The target is the microcin J25-processing protein McjB C-terminal domain-containing protein from Rhodanobacteraceae, possibly just one domain of it: MDMLRLRDDLSFCLVDGHPIFLDIRKDRYFRLSGELERLFLGHIDNTAHSRQELAPLIERDILTWTLPRNCLQSVAVPTASCSALESTPAREAFHPGVAAEVLATVCWTQIQLKTRPLKAILDHLIDRRLRRATQAHDQKRKHVLSETSNFLNARKFVPIETCCLLDSLSIARFLARRHLHANIVFGVTGDPFSAHCWAQFDDAVLSDTIGHIRAYSVIRVI

The starting design is an 87-residue minibinder: MSEELRRELREYRRRYRRELSDEEWERVREEFGGSLQPGRVVKELAKRVGRLSPIEKYYLALMAWSAYRNGDRGLISMALEVLERAS

Modelled complex:
């Protein structure tokens, strides 16, 4: 059985029964027309369709016969249940070395977002992870939360406006230098459309509050 | 972010939605201008603020709303400036 499947760089989620797609290669979100949407919904419900019936989806490069070429498709995270931002103690010591590192990390990430395709930035983050992707346990979780607190405290002094993508990538890179690997989660709402992203380790949201992110349907995890 | 700002952004969306034909609305529903980096899109639209189509004005209102939801203050300010000049 050769299976038509979603292209590697494409993902979707259902919002009020209607699919919204994320195309990481093209850096965009989109919906399908009513007929294409109906065909797609039938396909994901495993309704048998001929190749001729599905041709419009194949021609639009939504479905493909090719096998997955990278790891972007398989990543999942637990449902978020806590937030590092909300659980950080109020007392904080200033660490000039950490502040300098965070400034450099945010600046470099900003430059890359302006000069490189987003897919390349995400692929590089994934590559750094694969060598050490084998465990999540309580000691690692505590270490992630501690280092995230260090990042967030230092971030306050960096004179660059916050942005969900910039900050999510920056936290993930800061942690990756410490051999701690957070995921980047993309979420959407429908009507009106909005899109958001955040960093997450296990069930802990690192860069946002639980109340905020629960409004979004997860469309992709990197 | 204030409740007054939320209401202002809703009014922009409603205003520019009413300016769309049914055909334009169907295009917006399919191509609705969503981007992972909306700041780039807003900067491009700002270059043509006097010549924005009804669809482009609506995309801008959606991007302003998304920026509001995200707490992206820089993008909100930039998008609102373009919306005010376009209206």
């Amino acid at each position: 059985m050769d299976m038509l499947r979603l292209r590697d760089d494409l993902s979707f989620c259902l919002v009020d029964g209607h699919p919204i797609f994320l195309d990481i290669r093209k850096d965009r979100y989109f919906r399908l027309s009513g007929e294409l949407e109906r065909l797609f919904l039938g396909h994901i419900d495993n309704t048998a369709h001929s190749r001729q019936e599905l041709a419009p989806l194949i021609e639009r490069d939504i479905l493909t016969w090719t096998l997955p070429r990278n790891c972007l498709q398989s990543v999942a995270v637990p449902t978020a249940s806590c937030s590092a931002l909300e659980s950080t103690p109020a007392r904080e010591a200033f660490h000039p070395g950490v502040a300098a590192e965070v400034l450099a990390t945010v600046c470099w990430t900003q430059i890359q977002l302006k000069t490189r395709p987003l897919k390349a930035i995400l692929d590089h983050l994934i590559d750094r992870r694969l060598r050490r992707a084998t465990q999540a346990h309580d000691q690692k979780r505590k270490h992630v939360l501690s280092e995230t607190s260090n990042f967030l405290n230092a971030r306050k002094f960096v004179p660059i406006e916050t942005c969900c993508l910039l900050d999510s990538l920056s936290i993930a890179r800061f942690l990756a230098r410490r051999h701690l690997h957070a995921n980047i989660v993309f979420g959407v709402t429908g009507d009106p459309f909005s899109a958001h992203c955040w960093a997450q380790f296990d069930d802990a949201v690192l860069s946002d509050t639980i109340g905020h992110i629960r409004a979004y349907s997860v469309i992709r995890v990197i | 972010m204030s409740e007054e700002l939320r209401r202002e952004l809703r009014e922009y969306r409603r205003r520019y939605r009413r300016e769309l034909s049914d055909e334009e609305w169907e295009r917006v529903r399919e191509e609705f201008g969503g981007s992972l980096q909306p700041g780039r899109v807003v900067k491009e639209l700002a270059k043509r603020v006097g010549r924005l189509s009804p669809i482009e004005k609506y995309y801008l209102a959606l991007m302003a709303w998304s920026a509001y939801r995200n707490g992206d203050r820089g993008l909100i300010s930039m998008a609102l400036e373009v919306l005010e000049r376009a209206s």

The site includes a target strand around D27 to F30, the nearby hydrophobic side chains of L22, L118 and F186, and a loop and strand running from P192 to H196. At the start, the binder lays the end of helix 2 and the following loop along the first strand, while helix 4 meets the second stretch. Every structure and binding effect described here comes from computation, and none has been measured.

Each round edits the best design so far, called the reference, and is compared with it.

## Round 1: L62M and R69F

What happens when binder helix 4 takes both L62M and R69F?

Result: The pair is expected to reduce affinity greatly. L62 packs against target P192, whereas the unbranched, more flexible methionine lies against F193. At position 69, the hydrogen bond to target H212 survives because it uses the binder's backbone. The shifted packing or the exchange of a charge for an aromatic ring could be responsible, and this round cannot separate them.

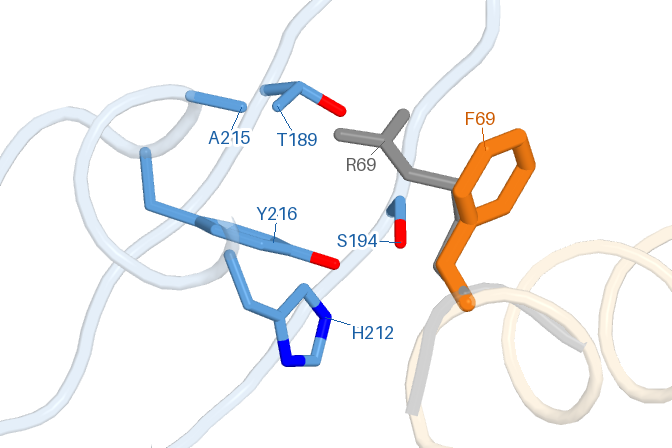
Binder edit R69F near target S194, H212 and Y216, with the old side chain gray, the new one orange and target residues blue. In every panel, a dashed line is a polar contact in that particular model; the text follows the consensus of the predictions, so the two can differ.

## Round 2: S35I

How does S35I, in the binder loop after helix 2, affect the design?

Result: By the model, the variant is far less likely to bind. Serine and isoleucine both only graze target D27 and Y29, so the added hydrophobic bulk finds little to bury itself against. Next door, binder L36 loses its packing on target R28, while binder Q37 gains packing on D27. A side chain that branches close to the backbone may distort this loop.

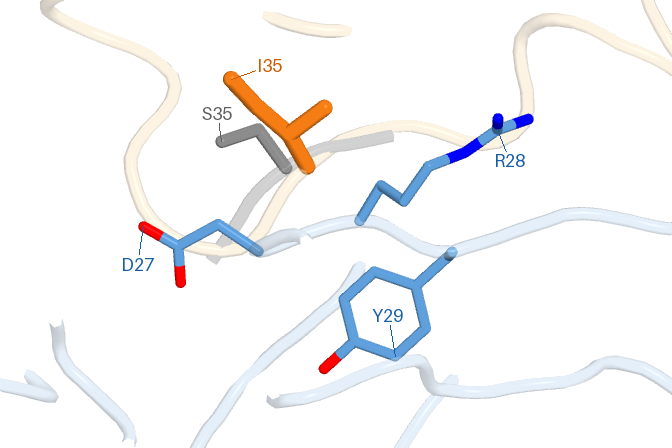
Binder edit S35I beside target D27, R28 and Y29.

## Round 3: R29F

What does an aromatic ring in binder helix 2, through R29F, do?

Result: A large drop in affinity is predicted. The arginine only brushes target R31, while the phenylalanine packs against both R31 and F193. Binder E30 loses its packing on target S33, but that small change hardly explains the outcome. New contacts alone do not guarantee a better design.

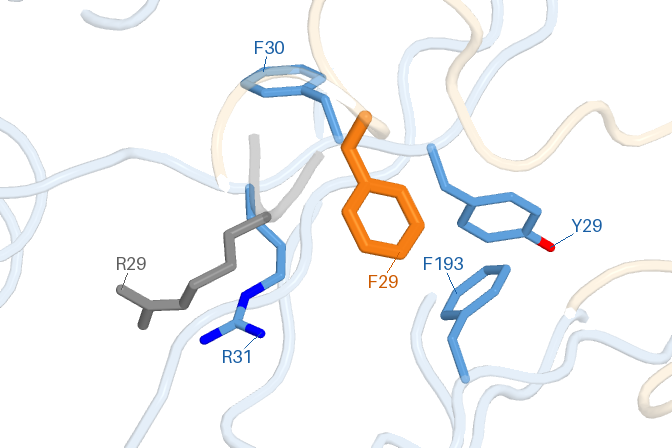
Binder edit R29F near target R31 and F193, with the old binder laid onto the new pose.

## Round 4: L36Y

How does the design respond to L36Y in the loop after helix 2?

Result: The model makes binding much less likely and cannot place the variant with confidence. In the reference, L36 nestles among target L22, D27, R28, Y29, L118 and F186, and its backbone hydrogen-bonds to D27. Tyrosine's rigid ring and polar hydroxyl may not fit this largely hydrophobic pocket, though there are no reliable new contacts to check that against.

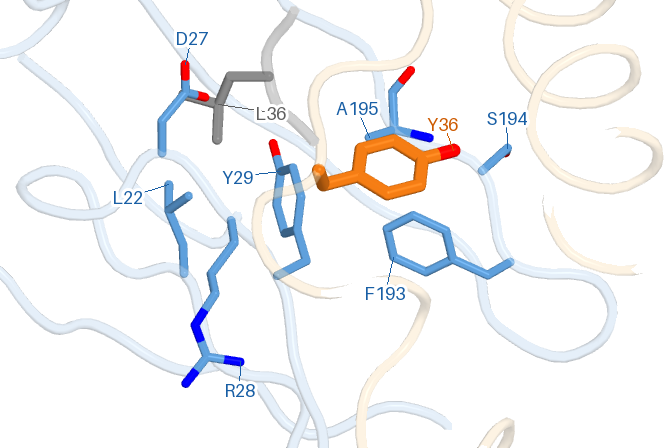
Binder edit L36Y near target L22, D27 and Y29, with the variant laid onto the earlier design's pose.

## Round 5: D72E

What follows from D72E, which lengthens an acidic side chain in the binder loop after helix 4?

Result: This edit is expected to enhance affinity, and the variant becomes the reference. Aspartate scarcely reaches target T162 and C163. Glutamate packs on C163 and hydrogen-bonds to the backbone of C164. The charge is unchanged, so the likely benefit is reach: the extra methylene brings the carboxylate to a backbone partner.

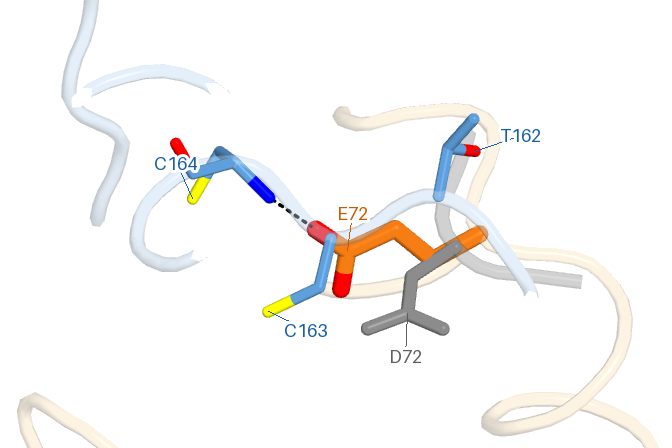
Binder edit D72E beside target T162, C163 and C164.

## Round 6: S35I

With E72 in place, what does the loop edit S35I do?

Result: Predicted affinity again falls sharply. Serine lightly touches target D27, R28 and Y29, and isoleucine grazes only D27. Binder R40, in helix 3, also loses a hydrogen bond to the backbone of target K114. The contacts lost differ from those in round 2, but the matching outcomes suggest that this loop position accommodates isoleucine poorly.

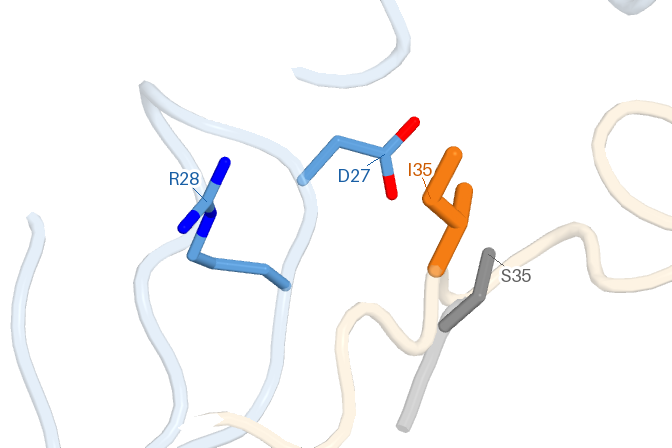
Binder edit S35I beside target D27 and R28.

## Round 7: R29K and R69E

How do R29K in binder helix 2 and R69E in helix 4 fare together?

Result: The variant is less likely to bind, by the model. Binder R29 sits close to the like charge of target R31, which lysine only skims. However, binder E30 loses its backbone-to-backbone hydrogen bond with R31. Position 69 keeps its backbone bond to target H212 despite the reversed charge. The weakened strand pairing may matter, but neither edit can be blamed alone.

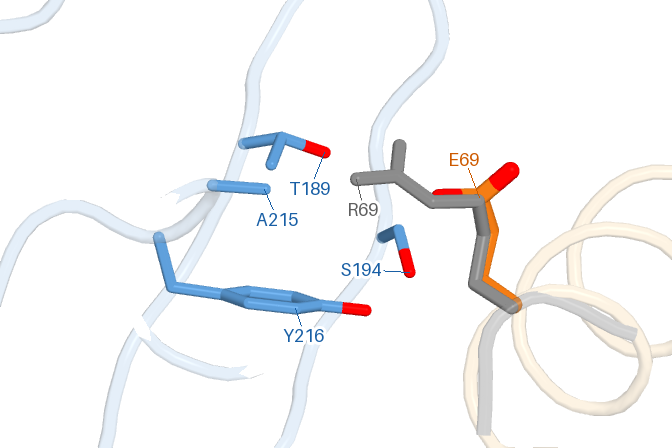
Binder edit R69E near target T189, S194, A215 and Y216.

## Round 8: E31K and E72R

What if E31K and E72R turn two acidic binder loop residues basic?

Result: Affinity is expected to fall steeply, and the model finds no trustworthy placement for the binder. In the reference, E31 has only a glancing contact with target Y29, while E72 packs on C163 and bonds to the backbone of C164. An arginine side chain cannot accept a hydrogen bond as a carboxylate does. That is a plausible cost, although E31K may contribute too.

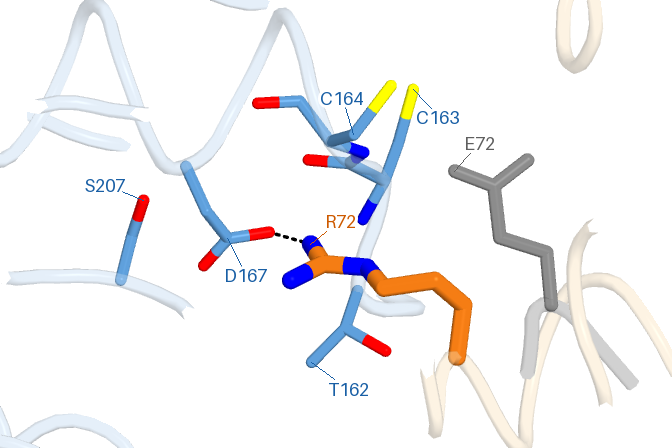
Binder edit E72R near target T162, C163, C164 and D167.

## Round 9: E31D and Y59H

What comes of combining E31D, in the loop after binder helix 2, with Y59H in helix 4?

Result: By the model, this variant is more likely to bind, and it becomes the reference, with E72 retained. The shorter D31 gives up the glancing contact with target Y29, and position 59 has no lasting target contact before or after.

The gains appear at binder E30, which now packs on target L32, hydrogen-bonds to S33 and forms a salt bridge with R60. Binder R40 loses its bond to the backbone of target K114. The effect seems indirect, perhaps a resettling of the end of helix 2, and cannot be credited to either edit alone.

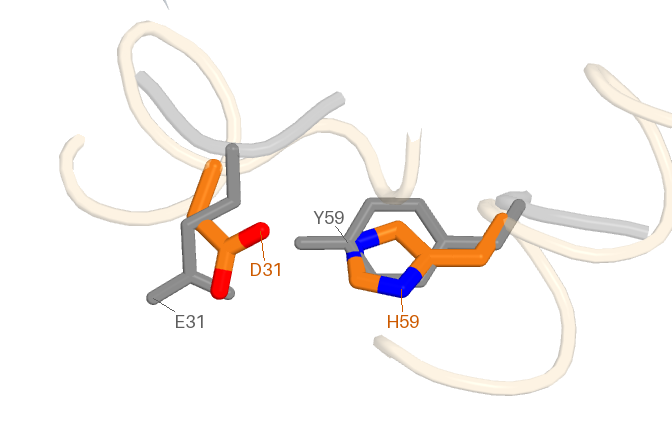
Binder edits E31D and Y59H, with no target residue close enough to be drawn.

## Round 10: E30Y and F32Y

What do E30Y in binder helix 2 and F32Y in the following loop do together?

Result: The pair is expected to reduce affinity. Y30 keeps the backbone pairing with target R31 and the packing from R31 to S33, but loses the hydrogen bonds to S33 and the salt bridge to R60. Y32 keeps phenylalanine's packing on target Y29, F30, R31 and F193, and adds I20. Binder Q37 gains packing on target L113, while binder G34 loses its backbone bond with Y29. The added packing may not repay the lost polar contacts.

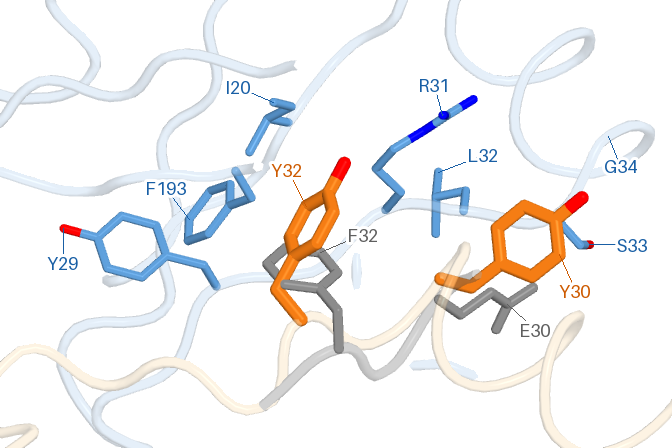
Binder edits E30Y and F32Y near target I20, Y29, R31, S33 and F193.

## Round 11: E30D and L36M

How does the design take E30D in helix 2 alongside the loop edit L36M?

Result: Predicted affinity is essentially unchanged, so the reference stays. The shorter D30 keeps its backbone bond with target R31 and its packing on S33, but loses the S33 hydrogen bonds and the R60 salt bridge. M36 occupies much the same pocket as leucine, trading target R28 for I24 and making a backbone bond to D27. Binder S35 also bonds to D27, and binder E72 packs on target C164.

A flexible hydrophobic side chain seems acceptable at 36. The salt bridge is either dispensable or offset by these gains.

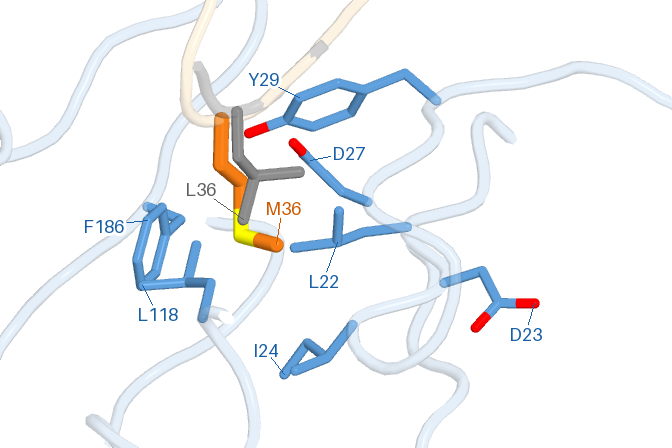
Binder edit L36M among target L22, I24, D27, Y29, L118 and F186.

## Round 12: Q37D and V82I

What is the effect of Q37D, in the loop before binder helix 3, together with V82I in helix 5?

Result: The model rates binding as less likely. Q37 hydrogen-bonds to target D27 and packs on L165. Aspartate keeps only the packing and brings a negative charge near D27. Position 82 stays clear of the target. New salt bridges join binder D31 to target R28 and binder R40 to target D27, but binder E30 loses its L32 packing and S33 hydrogen bonds. Q37D is the more obvious suspect, though it is not tested alone.

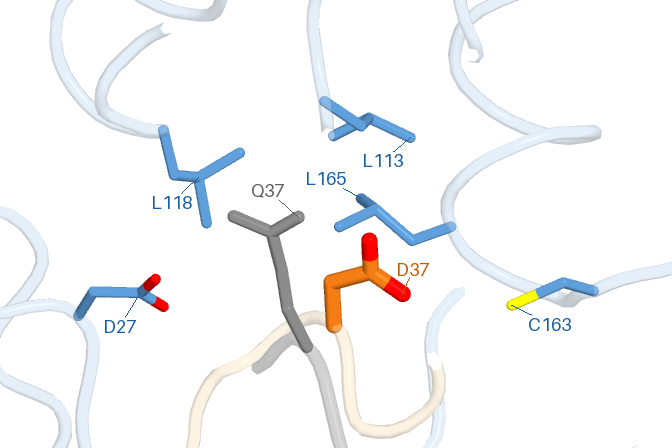
Binder edit Q37D near target D27, L113 and L165.

## Round 13: R69N and E72F

How do R69N in binder helix 4 and E72F in the next loop change the design?

Result: Affinity is expected to decline. N69 replaces arginine's packing on target S194 with a hydrogen bond and keeps the backbone bond to H212. F72 lies against target T162, C163 and C164, but its ring cannot make glutamate's hydrogen bond to the C164 backbone. This fits the idea that position 72 benefits from an acceptor with enough reach, although R69N may share the cost.

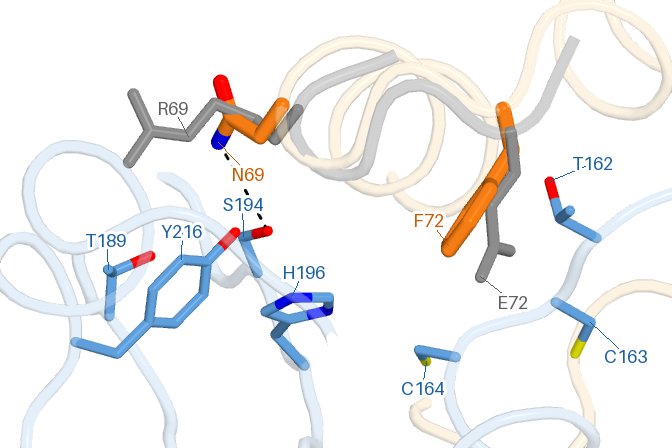
Binder edits E72F and R69N near target T162, C163, C164 and S194.

## Round 14: E30T and L36Q

What happens with E30T in binder helix 2 and L36Q in the following loop?

Result: The variant is far less likely to bind, by the model. T30 retains only the backbone bond with target R31. Q36 packs on target D27 and L118 but leaves L22, R28, Y29 and F186. The loop's contacts also shift: binder F32 takes over from G34 in pairing with target Y29, binder D31 forms a salt bridge with R28, and binder Q37 leaves L165. A polar amide probably suits the hydrophobic pocket poorly, but the losses at position 30 may add to the damage.

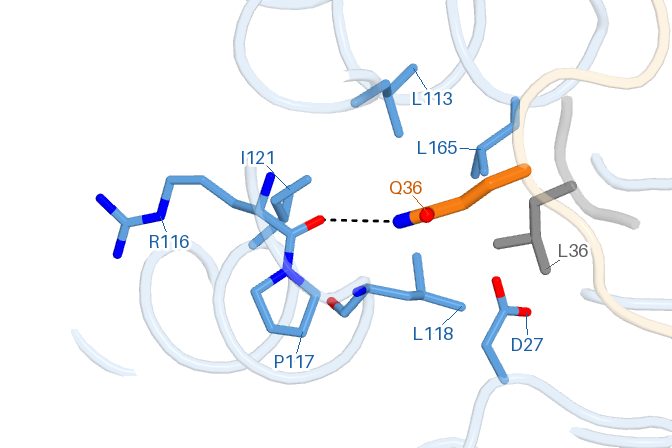
Binder edit L36Q near target D27, L118 and L165, with the old binder laid onto the new pose.

## Round 15: S66F

What does S66F, which places a large ring on binder helix 4, do?

Result: This edit is expected to reduce affinity. Serine packs on target S194 and hydrogen-bonds to both S194 and the backbone of A195. Phenylalanine packs along F193, S194 and A195 but makes neither bond. Farther away, binder Q37 gains packing on target L113, while binder E30 loses its L32 packing, a hydrogen bond to S33 and the R60 salt bridge. The ring may both displace a useful hydroxyl and nudge the binder out of position.

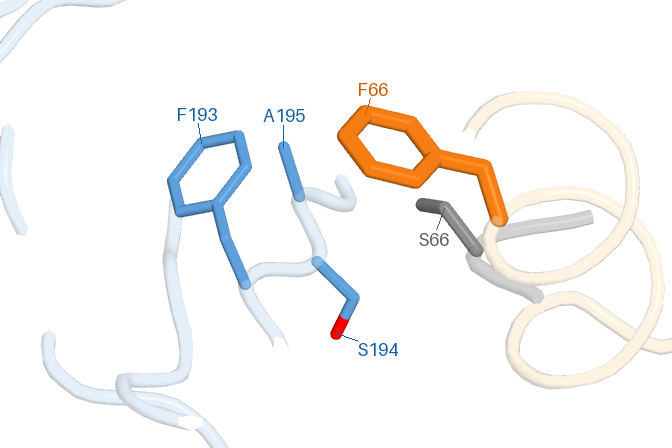
Binder edit S66F beside target F193, S194 and A195.

## The final design

The best design overall is the reference from round 9, carrying E31D, Y59H and D72E. The model is confident in its interface and rates it far more likely to bind than the start.

Its sequence is: MSEELRRELREYRRRYRRELSDEEWERVREDFGGSLQPGRVVKELAKRVGRLSPIEKYHLALMAWSAYRNGERGLISMALEVLERAS

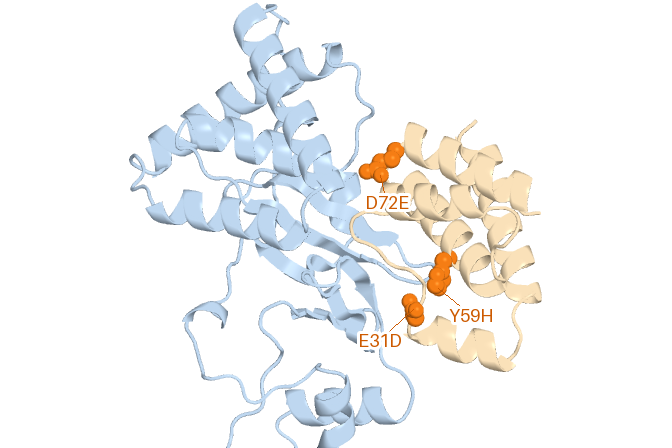
The final complex, with the target pale blue, the binder pale orange and the side chains that differ from the start shown as orange spheres.

## What this target wants

The predictions favor a binder that follows the target strand closely, with the backbones of binder E30 and G34 pairing with target R31 and Y29, and binder F32 packing between that strand and F193. Binder position 36 appears to need a non-aromatic hydrophobic side chain for the pocket around target L22, Y29, L118 and F186: leucine, or possibly methionine. The favored designs keep an acid at 30 and a glutamine at 37 that bonds to target D27, though both positions are only tested in paired edits.

Along helix 4, the predictions favor a small hydrogen-bonding residue at binder 66, facing target S194 and A195. Just beyond it, they favor glutamate at 72, long enough to reach the target C164 backbone. Binder R13 and W65 on target P192, R40 on the L113 backbone, and N70 on A195, H196 and Y216 also support the modelled interface, but are never edited. D31 and H59 are favored as a pair, apparently through an indirect effect.

The predictions argue against isoleucine at binder 35, tyrosine at 36 and phenylalanine at 29 or 66. With less certainty, because the edits come in pairs, they also disfavor glutamine at 36, aspartate at 37 and replacing R69 or E72. On this surface, they tend to reward a close fit and well-placed hydrogen bonds over added bulk.